# Shaping a minibinder against ammodytoxin C

The surface covered by this binder is a largely hydrophobic patch around the N-terminal helices of ammodytoxin C, a basic phospholipase A2 from Vipera ammodytes ammodytes. Loops bearing polar and positively charged side chains border the patch. All structures and binding outcomes described here are computed predictions, with no measurements behind them.

Target sequence: SLLEFGMMILGETGKNPLTSYSFYGCYCGVGGKGTPKDATDRCCFVHDCCYGNLPDCSPKTDRYKYHRENGAIVCGKGTSCENRICECDRAAAICFRKNLKTYNYIYRNYPDILCKEESEKC

Starting binder sequence: RKLTPRALDIAVATVRIFPPEDEDLDDEERREFEMVLDRLVSILEADPNVDFDDDEAVRLRSADILFS

Co-folded model of the target and the binder:
């Protein structure tokens, strides 16, 4: 669920997931349109696509179990949807951590009017 | 149109799911929180499909906006 995803992001990056990622670029948070602004925004684009692969699942509300082994995220056993949702969220959290070096505070509250280019296909 | 006081409380609670560990926010942290809340409120007030008297609808839409 969104709660697990937020906690996963906080654990990976040390950043508050709401203030740092809820309105970042063109793909992090509400909707998705245009060209991803940077590598962090591309993490969100890929995550949106990953959820799109799960049309019969409920990623926002279905809870999953995970734990950490020496800092690495390990998805636990659950339903097929829960397992696949967890893997989407895990990949995004790792992606955010990898790209913290280029995280740009200018994109943190990016106006959606600037995301009017042709949307990239998954 | 404007959020009811209760709908505003629900929006604030959603943004505070991840509050800072201590009560003392510096000026930058407070400004970031206010920016996120203001943007969430603006989106909610512009959405004709949200019934401000339906707590669950406000909560679900707030979460959708913040975590989409």
């Amino acid at each position: 669920s969104l709660l697990e995803f937020g906690m996963m992001i906080l654990g990976e990056t040390g950043k508050n997931p709401l203030t740092s990622y809820s309105f970042y670029g063109c793909y992090c948070g509400v909707g998705g349109k245009g060209t991803p602004k940077d590598a962090t925004d591309r993490c969100c684009f890929v995550h949106d696509c990953c959820y799109g692969n799960l049309p019969d699942c409920s990623p926002k509300t279905d809870r999953y179990k995970y734990h950490r082994e020496n800092g690495a995220i390990v998805c636990g056993k659950g339903t097929s949807c829960e397992n696949r949702i967890c893997e989407c969220d895990r990949a995004a959290a790792i992606c955010f951590r990898k790209n913290l070096k280029t995280y740009n505070y200018i994109y943190r509250n990016y106006p959606d009017i600037l995301c009017k280019e042709e949307s990239e296909k998954c | 149109r404007k959020l009811t006081p209760r709908a505003l409380d629900i929006a604030v609670a959603t943004v505070r799911i991840f509050p800072p560990e201590d009560e003392d926010l510096d000026d930058e942290e407070r400004r970031e929180f206010e920016m996120v809340l203001d943007r969430l409120v603006s989106i909610l007030e512009a959405d004709p499909n949200v019934d401000f008297d339906d707590d669950e609808a406000v909560r679900l839409r707030s979460a959708d906006i913040l975590f989409s």

The 68-residue binder used three helices and a short tail. On helix 1, F18 lay against target G6, M7, P17 and L18. On helix 2, E32 formed a salt bridge with target R108, while R39 hydrogen-bonded to target N109 and the Y110 backbone. On helix 3, D64 paired with target K60, and I65 and L66 covered target F23. Each variant was compared with its parent, the best design up to that point.

## The tail and the surrounding helices

The S68H variant was set against the parent, and its predicted binding was indistinguishable. Binder S68 had rested on target G29 and V30, but the variant could not be placed reliably, so the contacts do not explain the tie. Serine was retained.

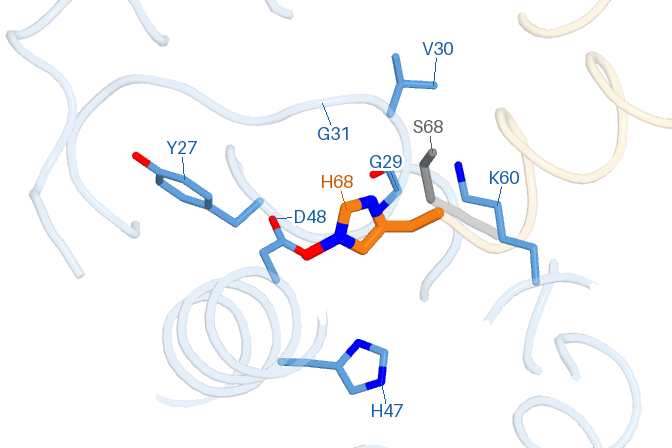
S68H is shown near target G29, V30, H47 and D48, with the old side chain in gray, the new one in orange and target residues in blue. The close-ups each come from a single predicted structure, whose polar contacts are dashed; some don't hold up in repeat predictions, and the text doesn't count them.

The variant with T14L, I17V, E32W and I65V was expected to bind more weakly than the parent and was dropped. Its pose was uncertain. Tryptophan could not preserve the salt bridge to target R108, and valine shortened a side chain that had covered target F23 and V30. Either loss may have mattered, as may the changes at binder T14 and I17, which had only grazed the target.

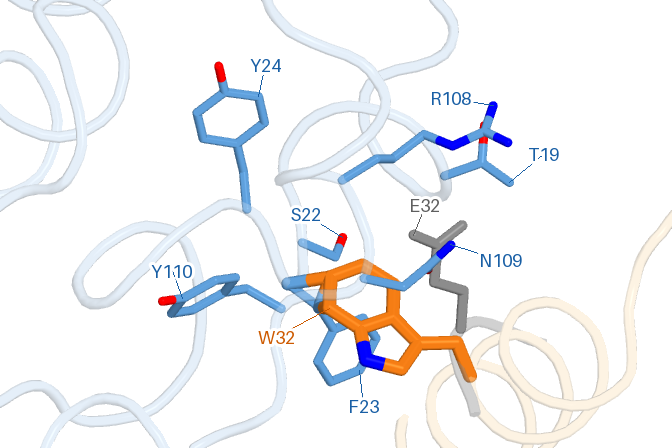
E32W is shown near target T19, F23 and R108, with the parent overlaid on the new pose.

Relative to the parent, P19M, E34R, F67M and S68N strengthened the predicted association, and all four were carried forward. Binder F67 had touched target L2 and L18, whereas the flexible methionine reached L2 and F5. Binder N68 hydrogen-bonded to the target G29 backbone, and binder F18 gained contact with target L2 and L3. Binder positions 19 and 34 made no lasting contact, so the tail is a plausible but unproven source of the gain.

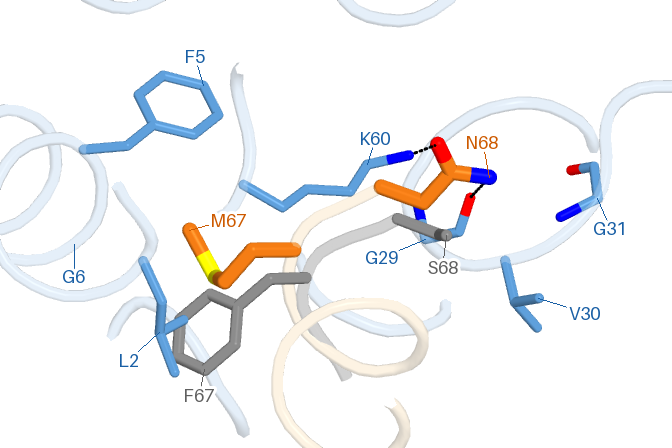
S68N and F67M are shown with target L2, F5, G29 and V30.

For D24E with N49D, the computed verdict was worse binding, and the parent was kept. Neither position engaged the target steadily before or after. Contacts shifted elsewhere, with binder F18 leaving target L2 and binder I43 leaving target F23, but no direct interaction explains the result.

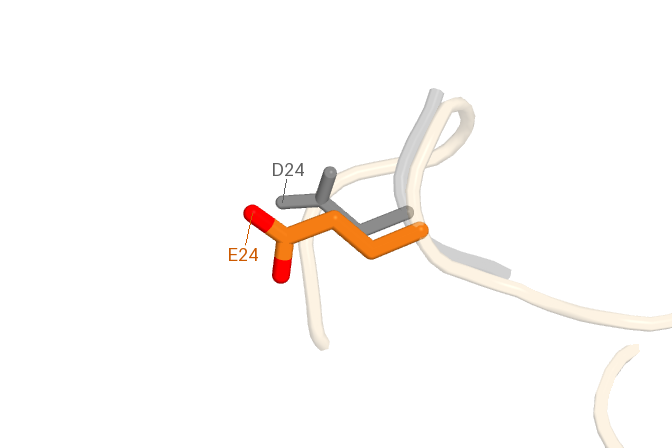
D24E is shown with no target residue close enough to draw.

Binding was modelled for I17F, E32D, D64E and M67F, which together hurt it and were discarded. Both acidic substitutions preserved their salt bridges, and binder F17 reached target L3 and M7. Binder F67 exchanged target F5 for G6, P17 and L18, while binder N68 lost its hydrogen bond to the target G29 backbone. The added hydrophobic contact may not have compensated for the rearranged tail.

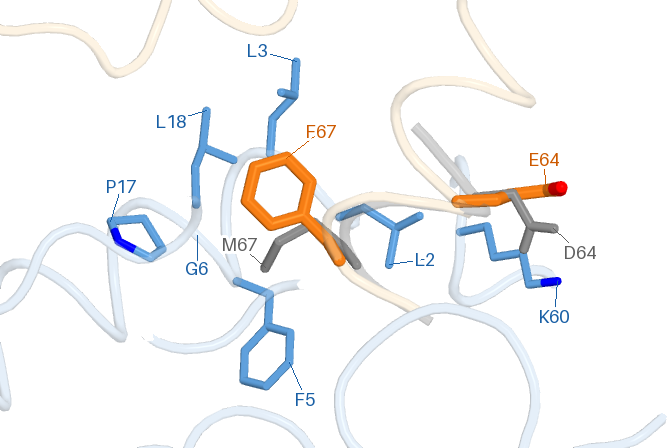
M67F and D64E are shown with target L2, G6, P17, L18 and K60.

When F18W, E32S, R61V and A63W were set against the parent, predicted binding was far inferior, and the variant was rejected. No reliable pose emerged. Binder F18 had fitted closely against the target's N-terminal helices and binder A63 against target L2, so tryptophan may have crowded either site. Serine also removed the charge facing target R108, whereas binder R61 had only brushed target V30.

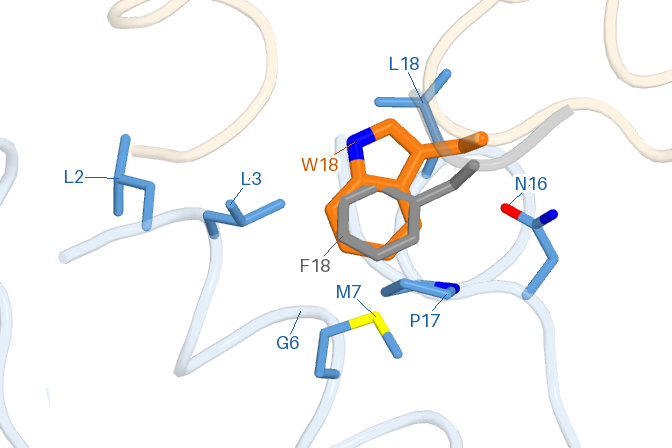
F18W is shown among target L2, L3, G6, M7, P17 and L18.

## The rim and the loop around target G29

Relative to the parent, N49D with S62T strengthened the modelled association, giving a new parent. Neither position made steady contact with the target, and the side chain of binder N68 even lost its hydrogen bond to the target G29 backbone. The contacts do not explain the gain. N49D had also appeared in a losing pair, and neither substitution was tested alone.

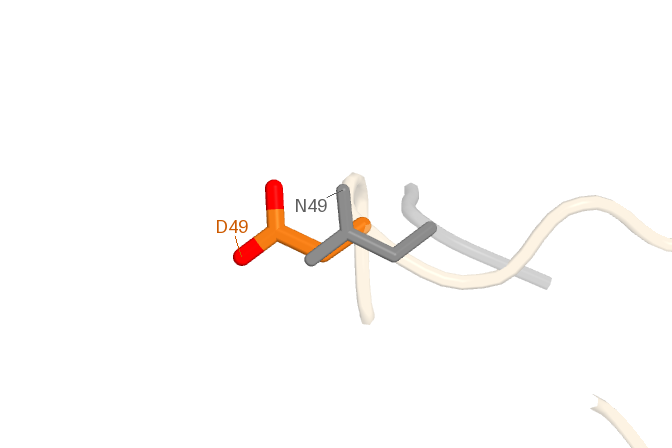
N49D is shown with no target residue within drawing distance.

The variant combining T14F, I17Y, F33Y and I43Y was predicted to bind far more weakly than the parent and was set aside. All four rings found partners: binder F14 and Y17 met target L3, while binder Y33 and Y43 hydrogen-bonded to target N16 and D112, respectively. However, binder N68 lost its backbone hydrogen bond with target G29 and its hydrogen bond to target K60. Extra bulk at the rim may have unseated the tail.

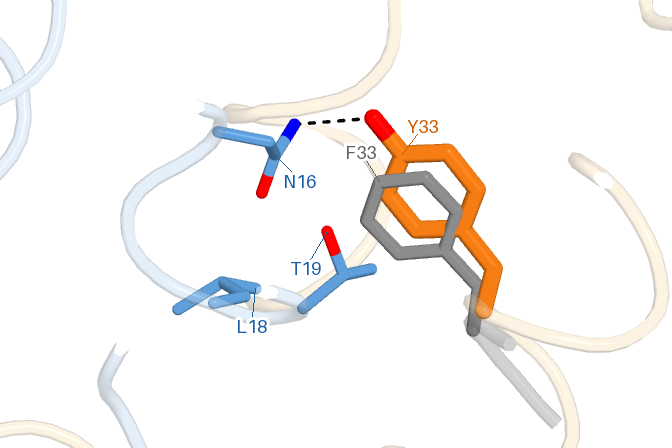
F33Y is shown beside target N16, L18 and T19.

For N68Q, the prediction was no appreciable difference, and asparagine stayed. The longer glutamine reached target F5, C28, C44 and H47 and hydrogen-bonded to the G29 backbone. It gave up the bond to target K60 and the backbone-to-backbone bond with G29, so gains and losses may have cancelled.

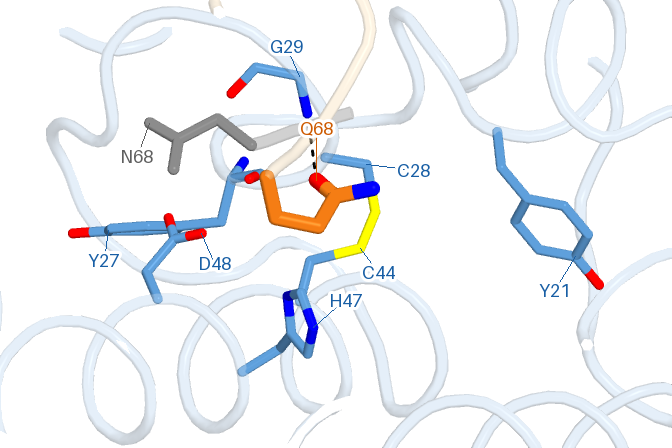
N68Q is shown with target C28, G29, C44 and H47.

## The face around target L18 and F23

Binding was computed for V15D, E32Q, F33T and M67F, which hurt it greatly and were not retained. With no dependable pose, the explanation rests on the parent's contacts. Aspartate introduced a charge where binder V15 had touched target L18, glutamine could not form the salt bridge to target R108, and threonine removed a ring from target N16 and T19. M67F again accompanied a loss, although its own effect was not isolated.

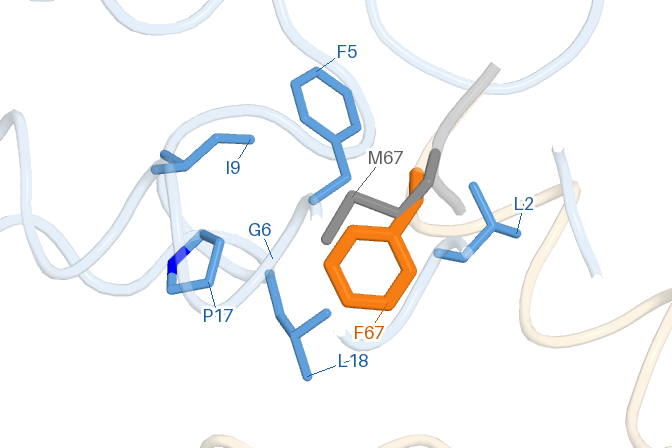
M67F is shown with target L2, F5, I9 and L18.

The F18H variant was compared with the parent, and its predicted binding was far inferior. Phenylalanine had covered target L3, G6, M7, P17 and L18, whereas the histidine variant had no well-defined placement. This single substitution suggests that a smaller, more polar ring is a poor match for that nonpolar patch. Phenylalanine was kept.

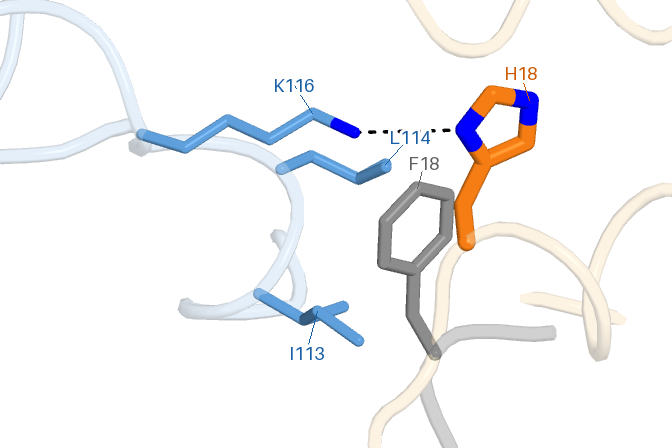
F18H is shown near target I113, L114 and K116, with the parent overlaid on the new pose.

The I43D variant was expected to show far weaker binding than the parent and was discarded. Binder I43 had leaned on target V30, and the variant's position was unresolved. A carboxylate is costly to strip of water beside a nonpolar surface, and aspartate may also have destabilized binder helix 2.

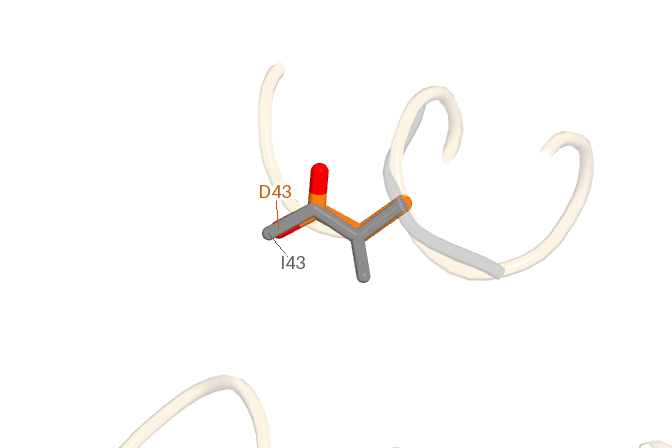
I43D is shown with the parent superimposed on the new pose.

Relative to the parent, L66H greatly weakened the predicted association, so leucine remained. It had lain against target L18 and F23 while its backbone hydrogen-bonded to target S22. No trustworthy contacts could be assigned to histidine, whose polarity and flat shape probably suited this site poorly.

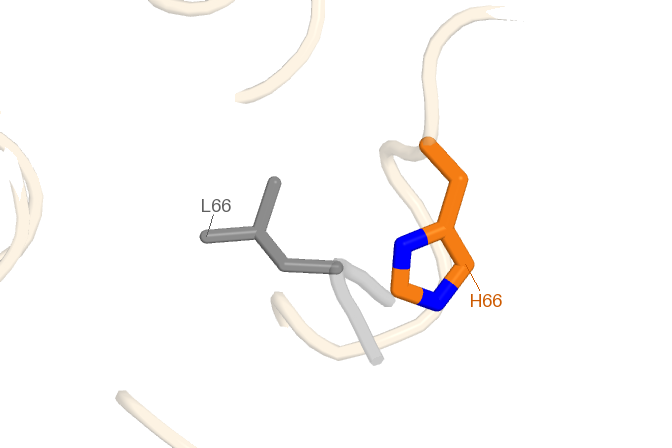
L66H is shown with the parent laid onto the new pose.

For R39W with M67I, the computed verdict was far worse binding, and neither was adopted. The pose was uncertain, but tryptophan was unlikely to reproduce arginine's combination of packing against target F23 and hydrogen bonding to N109 and Y110. Branched isoleucine may also have fitted target L2 and F5 less readily than methionine.

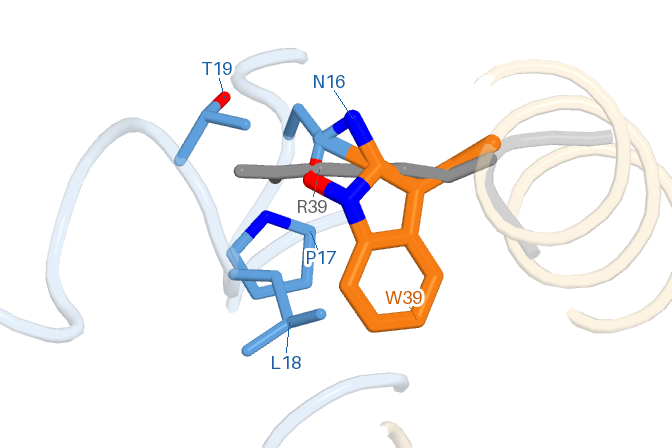
R39W is shown near target N16, P17, L18 and T19, with the parent overlaid on the new pose.

## The target's N-terminal helices and their borders

Binding was modelled for M19F, which hurt it, and methionine was retained. Binder M19 had made no persistent contact, while phenylalanine reached target T19. At the same time, binder F33 lost target N16 and T19, and binder F18 lost target L3. The new ring seems to have competed for surface that was already covered.

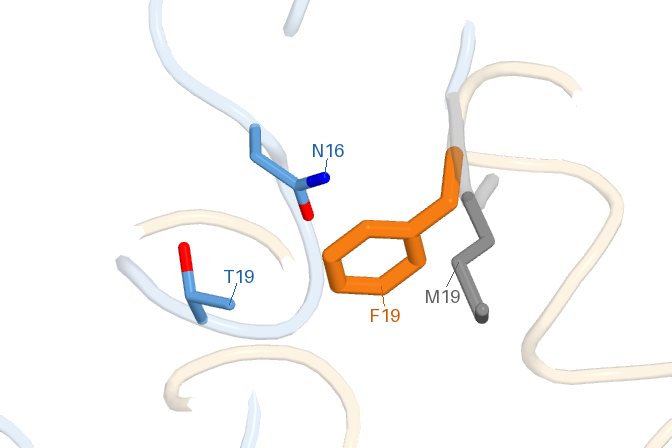
M19F is shown beside target N16 and T19.

The N68Y variant was set against the parent, and its predicted binding was superior, making it the new parent. Asparagine had engaged target K60. Tyrosine instead entered a pocket lined by target L2, F5, G6, I9, P17, L18 and Y21, hydrogen-bonding to the L2 backbone while preserving the backbone bond with G29. The pocket appears to suit a ring that buries nonpolar surface and carries a hydroxyl group at its tip.

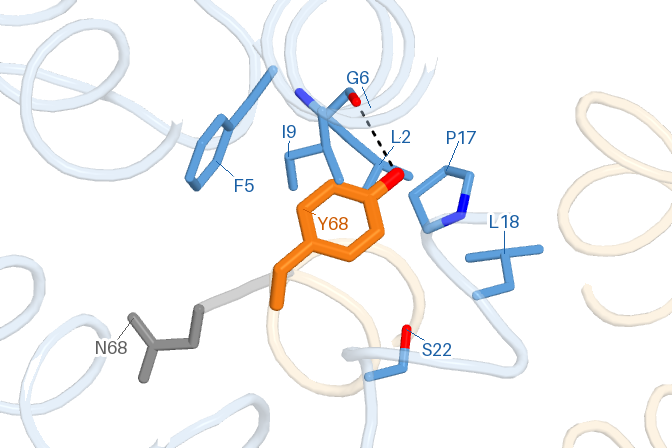
N68Y is shown among target L2, F5, G6, I9, P17 and L18, with the parent overlaid on the new pose.

The variant with R39F, D64A, L66Q and Y68W was expected to bind far more weakly than the parent and was rejected. It could not be positioned with confidence. The substitutions removed the group that hydrogen-bonded to target N109 and Y110, the charge facing target K60 and the leucine against target L18 and F23. They also enlarged the ring that had filled the pocket, so no single cause can be assigned.

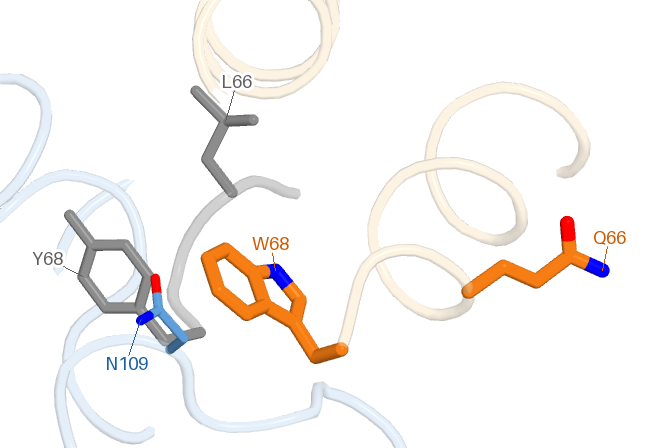
Y68W and L66Q are shown with target N109, with the parent superimposed on the new pose.

Relative to the parent, F18I, R39L, L66E and Y68W sharply weakened the predicted association and were not kept. Again there was no reliable pose. The binder lost its aromatic ring at position 18 and its side-chain hydrogen-bond donors at 39, and acquired a charge at hydrophobic position 66. Any of these could explain the decline, leaving the effect of tryptophan at 68 unknown.

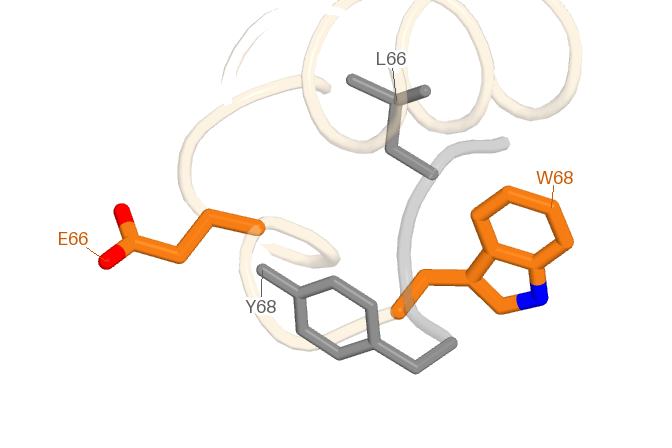
Y68W and L66E are shown with the parent laid onto the new pose.

## The whole interface

The best design was the N68Y variant, which differed from the start by P19M, E34R, N49D, S62T, F67M and S68Y. Its predicted binding was far better than that of the starting design, with moderate confidence in the modelled interface.

Final binder sequence: RKLTPRALDIAVATVRIFMPEDEDLDDEERREFRMVLDRLVSILEADPDVDFDDDEAVRLRTADILMY

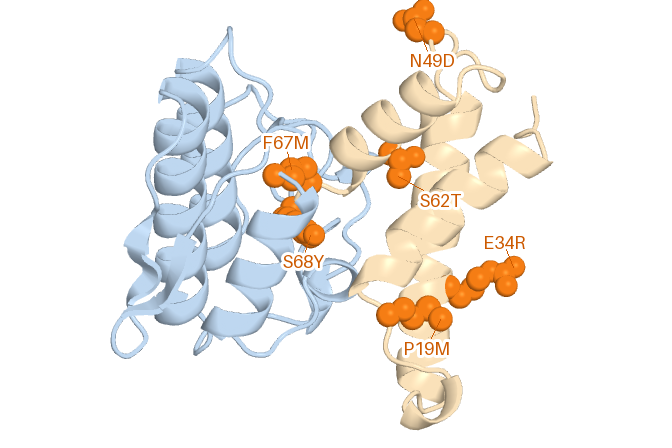
The final complex is shown with the target in pale blue, the binder in pale orange and side chains that differ from the start as orange spheres.

The predictions favor a binder that covers the target's hydrophobic patch with phenylalanine at position 18 and leucine at 66, and fills the adjoining pocket with tyrosine at 68. Single substitutions support each choice, as well as isoleucine over aspartate at 43. Flexible methionine at 67 and nonpolar residues at 15, 33 and 65 also appear suitable, although they were changed only in combination. The same caution applies to the polar border, where binder E32 and D64 paired with target R108 and K60, and binder R39 hydrogen-bonded to target N109 and Y110.

The predictions disfavor polar or charged replacements at binder positions 18, 43 and 66, phenylalanine at 19, and loading the rim with several large aromatic residues at once. New contacts appear most useful when they fill the pocket while leaving the surrounding packing and the tail's backbone hydrogen bond to target G29 intact.